Scientist: How does a nanobody grip a site made largely of nonpolar and aromatic side chains, spread over loops, helices and a strand? Such groups offer few hydrogen bonds, so shape has to do much of the work. The target is universal stress protein F from Enterobacterales.

Target sequence: MSKKILVPVDISEPELAQQVIPHVEGYAKQDDATIHFLAVIPDYTYFSAYGLGYTSIAPDAGEREAAAMGSLSEIIMKFSLPEDRVEKHVLSGTPKDHILQLAEDIDADVIILASHRPSMSTYLLGSNAAAVVRHAKCSVLVVR

Starting nanobody: EVQLVESGGGLVQAGGSLRLSCVASGITDYIPLMAWYRQPPGNERDWVATILIVLPFYADSVKGRFTVSRDNAKNTLYLQMNSLEPEDTATYYCWDGDNNIWGQGTLVTVSS

Colleague: Numbering runs sequentially along each chain, with no antibody scheme. All structures and outcomes here come from comparing computed models, and none is measured.

Scientist: In the binder's CDR3, D98 grazes target F47. Is the D98E variant predicted to bind less well than the parent sequence, our best so far?

Colleague: No, about as well. E98 only brushes target Y46. The longer side chain keeps the charge and seems to find nothing useful, so the parent stays.

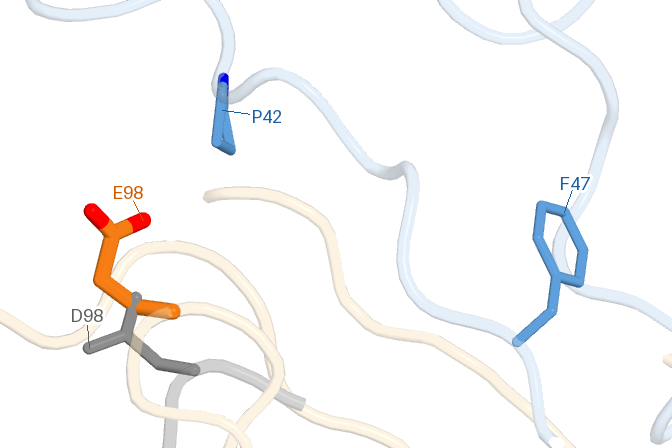
D98E near target P42 and F47, with the old side chain gray, the new one orange and target residues blue. Throughout, dashed lines are the polar contacts of just the one model drawn; the text goes by what most predictions agree on, which may be fewer bonds.

Scientist: Binder D29 in CDR1 skims target M120, and V54 in CDR2 rests on target S12. Does D29E/V54Y push predicted affinity up or down?

Colleague: Far down, with no reliable pose. Tyrosine may be too bulky beside target S12, but the two substitutions arrive together, so neither can take the blame alone.

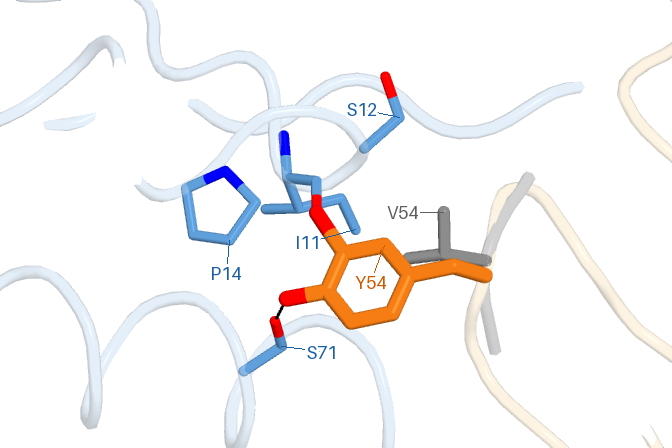
V54Y beside target I11, S12, P14 and S71.

Scientist: V54Y/L55F pairs that tyrosine with a change at binder L55, which lies against target I11, A67 and A68. Claim: it is a better predicted binder than the parent. Agree or disagree?

Colleague: Disagree; it is predicted to bind far worse, and the model cannot place it with confidence. V54Y is common to both paired designs, which casts suspicion on it without isolating it.

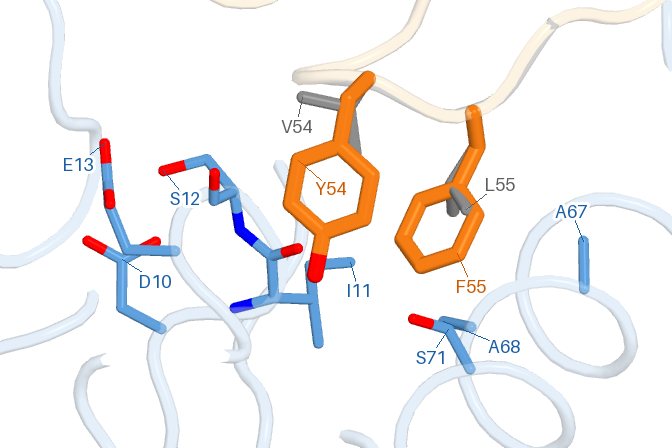
V54Y/L55F, overlaid on the parent pose, near target I11, S12, A67 and A68.

Scientist: Binder I53 in CDR2 nestles among target I11, S12, I41, P42 and Y123. Tell me whether I53P gains or loses affinity in the model.

Colleague: It loses a great deal of predicted affinity, and no dependable pose remains. Proline has less reach and restricts the backbone, so it probably both underfills this hollow and distorts the loop.

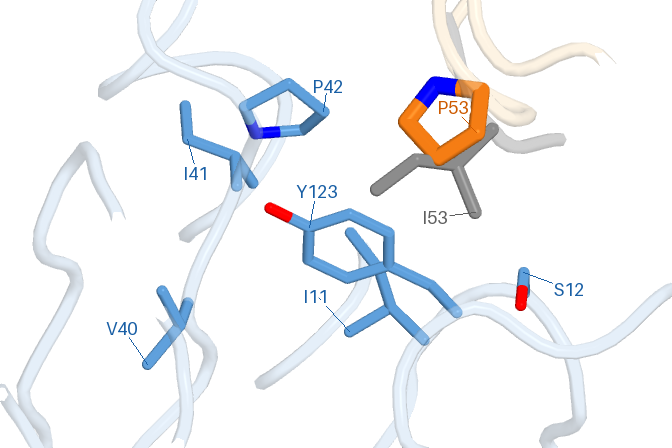
I53P among target I11, S12, I41, P42 and Y123.

Scientist: Take L55F alone, replacing the leucine on target I11, A67 and A68. True or false: predicted binding changes very little.

Colleague: False; predicted binding deteriorates, though less than with V54Y added. F55 keeps those partners and reaches target S71, but the pose shifts. Binder D29 gains a hydrogen bond to target S127 and binder L52 meets target Y44, while binder F57 loses target A67. The ring seems to fit only by displacing the nanobody, so new contacts need not mean progress.

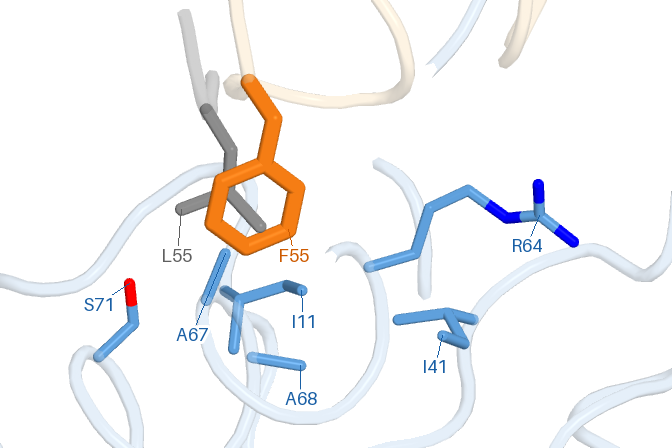
L55F beside target I11, A67, A68 and S71.

Scientist: Binder I27 in CDR1 only brushes target M120. Claim: I27E and the parent bind about equally in the model. True or false?

Colleague: True, the predictions are about equal. E27 makes no lasting contact, while binder F57 picks up target E63. A position at the rim can probably leave a charge in water at little cost. The parent is unchanged.

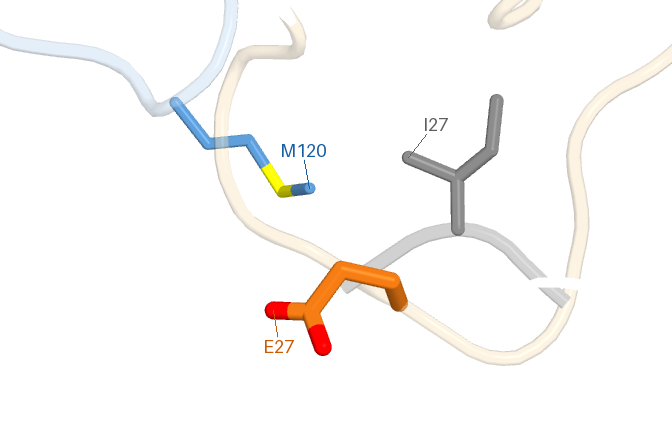
I27E near target M120.

Scientist: Binder Y30 in CDR1 lies along target S121, T122 and Y123, and F57 in CDR2 covers target P59 and A67. Is Y30W/F57P predicted to bind less well than the parent?

Colleague: Yes, far less well, with no trustworthy pose. Tryptophan could crowd the target loop, and proline removes an aromatic face while constraining the backbone. This design cannot separate those effects.

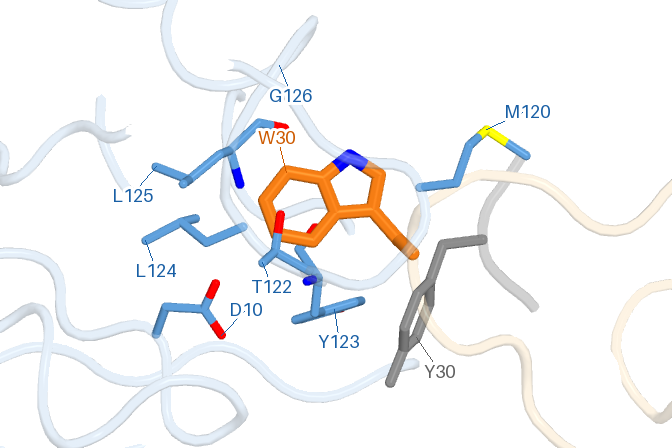
Y30W, overlaid on the parent pose, near target M120, T122, Y123 and L124.

Scientist: Back to binder L55, on target I11, A67 and A68. What is your opinion of L55I: does computed affinity go up or down?

Colleague: Neither direction, it seems, and leucine stays. I55 keeps only target A67. Similar size and nonpolar character may matter more here than each individual contact, since isoleucine is tolerated and the larger phenylalanine fares worse.

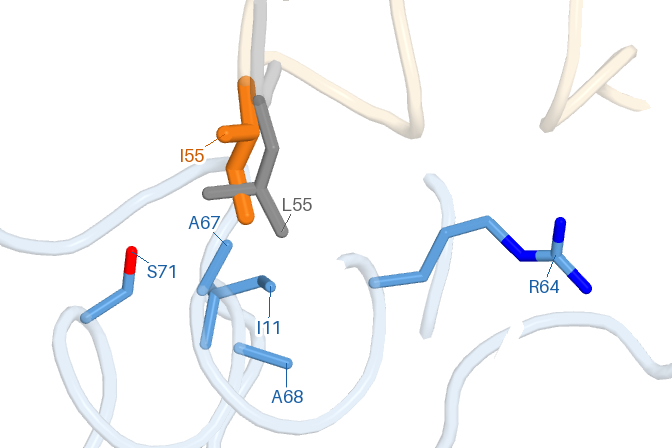
L55I near target I11, A67 and A68.

Scientist: F57L changes the binder ring that sits on target P59 and A67. Claim: the model makes it a better binder than the parent. Agree or disagree?

Colleague: Disagree; it is predicted to bind far worse, and its placement is uncertain. Leucine is still hydrophobic, so I infer that the broad, flat face matters. Aromatic rings often stack well on proline.

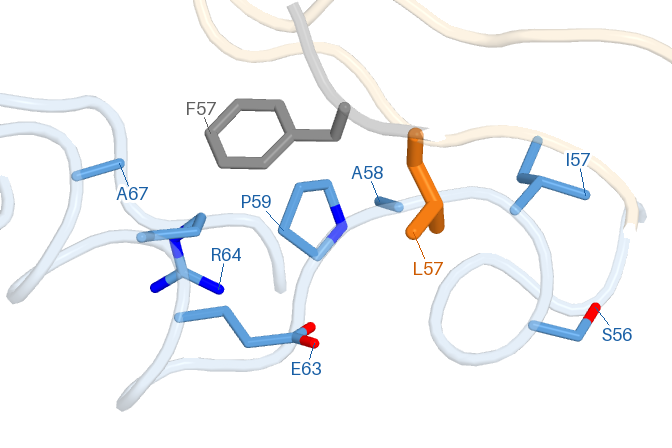
F57L near target P59, E63, R64 and A67.

Scientist: F57M puts a flexible chain in place of that same ring on target P59 and A67. Does it gain or lose predicted affinity?

Colleague: It loses heavily in the prediction, again without a settled pose. Flexibility apparently cannot replace the ring. The two single substitutions also suggest that losing F57 could be enough to explain Y30W/F57P.

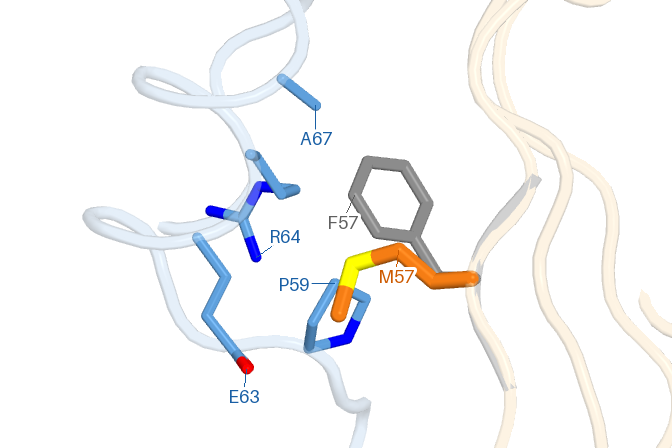
F57M, overlaid on the parent pose, near target P59, E63, R64 and A67.

Scientist: Binder L33 in CDR1 has no consistent contact with the target. True or false: L33W changes predicted binding very little.

Colleague: False; predicted binding improves. W33 lies against target Y44 and F47. The large indole probably spans a gap that leucine leaves open, bringing aromatic surfaces together. L33W joins the parent sequence.

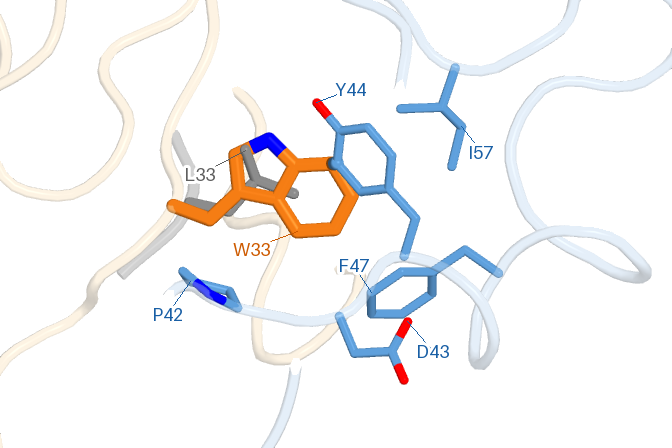
L33W near target P42, Y44, F47 and I57.

Scientist: On this parent, I53L alters the binder residue among target I11, S12, I41, P42 and Y123. Claim: the two are predicted to bind about equally. True or false?

Colleague: True, about equally in the model. L53 holds target I11, I41 and P42 but lets go of S12 and Y123. Unlike proline, leucine preserves the bulk and a normal backbone, which may be all this hollow needs. The parent keeps isoleucine.

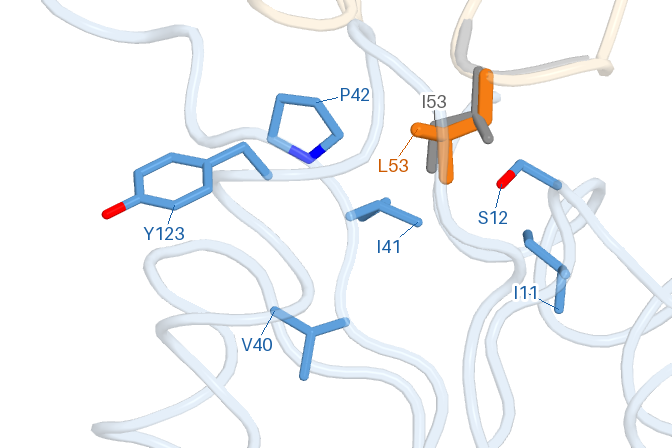
I53L among target I11, S12, I41, P42 and Y123.

Scientist: L55G removes the binder side chain from target I11, A67 and A68. Is it expected to bind less well than the parent?

Colleague: Yes, the predicted loss is large, and no convincing pose emerges. Glycine probably leaves the nonpolar patch uncovered and loosens the loop. Together with isoleucine and phenylalanine, it points to a preference for medium size.

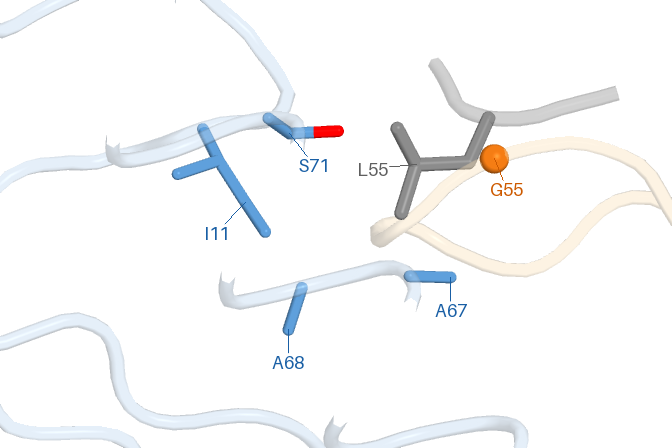
L55G near target I11, A67, A68 and S71.

Scientist: In the binder's CDR3, N99 grazes target F47 and N100 leans on it. Would you say N99S/N100S moves predicted affinity up or down?

Colleague: Neither, it seems, so both asparagines stay. S99 has no persistent partner, and S100 just brushes target F47 and Y50. The amides appear to contribute little that small polar groups cannot.

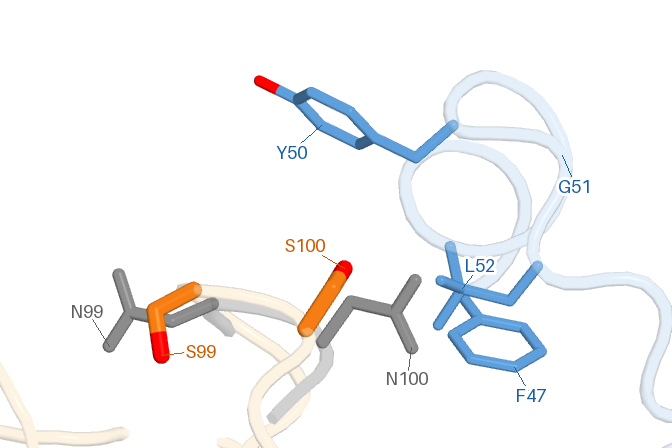
N99S/N100S near target F47, Y50, G51 and L52.

Scientist: I53L/G97A combines the swap among target I11, S12, I41, P42 and Y123 with a change at binder G97 in CDR3, which hardly meets target F47. Claim: it is a better predicted binder than the parent. Agree or disagree?

Colleague: Agree, it is predicted to bind better, and both substitutions are carried forward. L53 touches target I11, S12 and P42, and A97 settles against target F47. Binder W33 also gains target R64, and binder F57 gains target E63. Since I53L alone makes little difference on the same parent, G97A is the likelier cause, though the two may cooperate. Its methyl group could fill a small gap and steady the loop.

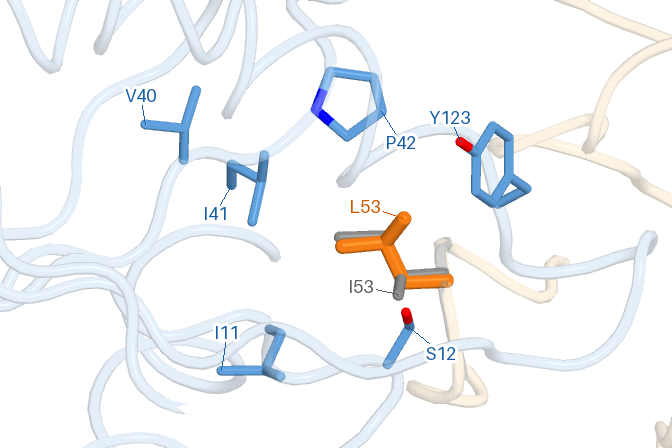
I53L, from the I53L/G97A design, among target I11, S12, P42 and Y123.

Scientist: Binder P56 in CDR2 makes no regular contact with the target. Tell me whether P56Q gains or loses predicted affinity.

Colleague: Neither; predicted affinity is about unchanged, and proline stays. Q56 also stays clear of the target. Binder F57 loses target E63 and binder W95 loses target L52, with no evident cost, so those contacts may be marginal.

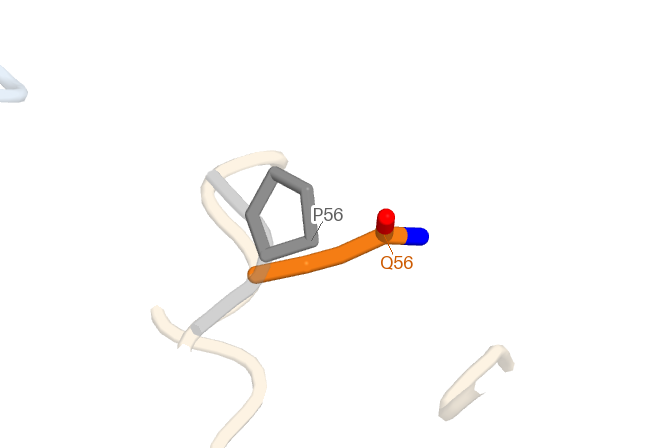
P56Q, with no target residue close enough to be drawn.

Scientist: D98S changes the binder aspartate that skims target F47. True or false: compared with the parent, predicted binding changes very little.

Colleague: False; predicted binding improves, and D98S is kept. S98 rests against target Y44, and binder P32 now reaches that ring too. A small, neutral side chain probably approaches aromatic surface more easily than a carboxylate, which is costly to strip of water. That fits D98E keeping the charge and gaining nothing, although on an earlier parent.

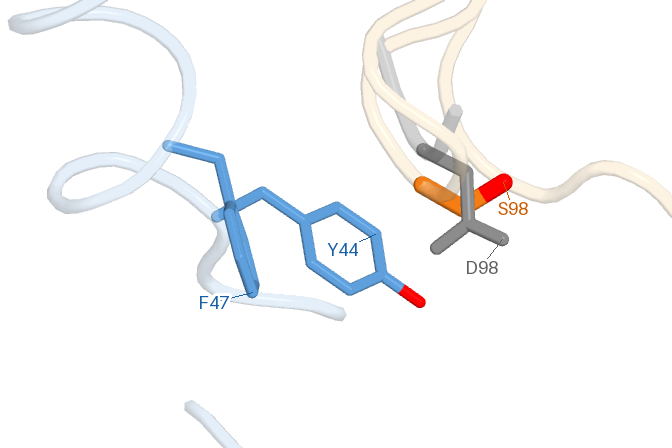
D98S beside target Y44 and F47.

Scientist: Which design comes out best overall?

Colleague: L33W/I53L/G97A/D98S, which has a confidently modelled interface and is predicted to bind far better than the start.

Final sequence: EVQLVESGGGLVQAGGSLRLSCVASGITDYIPWMAWYRQPPGNERDWVATILLVLPFYADSVKGRFTVSRDNAKNTLYLQMNSLEPEDTATYYCWDASNNIWGQGTLVTVSS

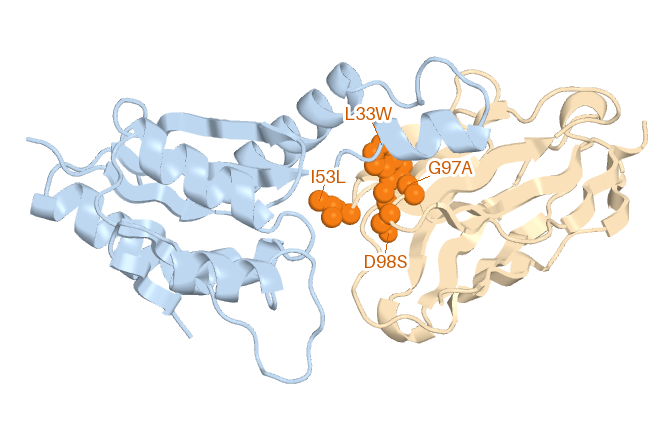
The whole final complex, with the target pale blue, the binder pale orange and side chains that differ from the start as orange spheres.

Scientist: So what does this target want from a binder?

Colleague: The predictions favor a closely fitted, nonpolar CDR2. That means leucine or isoleucine at binder position 53, by target I11 and P42, the same at 55, by target A67, and phenylalanine at 57, over target P59. They also favor surrounding target Y44 with a large aromatic at binder position 33, a small neutral residue at 98 and probably alanine at 97. In the final model all three touch that tyrosine, and binder N100 covers target F47.

Binder Y30 on target T122 and Y123, and binder V54 on target S12, are worth keeping, though neither is changed alone. The framework adds contacts whose importance is untested: binder W47 meets target A58 and P59, binder Y37 meets target L52 and Y54, and binder R45 makes a backbone hydrogen bond to target Y54.

On the binder, positions 27, 56, 99 and 100 tolerate the polar substitutions tried. The predictions argue against proline at 53, glycine or phenylalanine at 55, losing the ring at 57, and probably tyrosine at 54 or an acid at 98.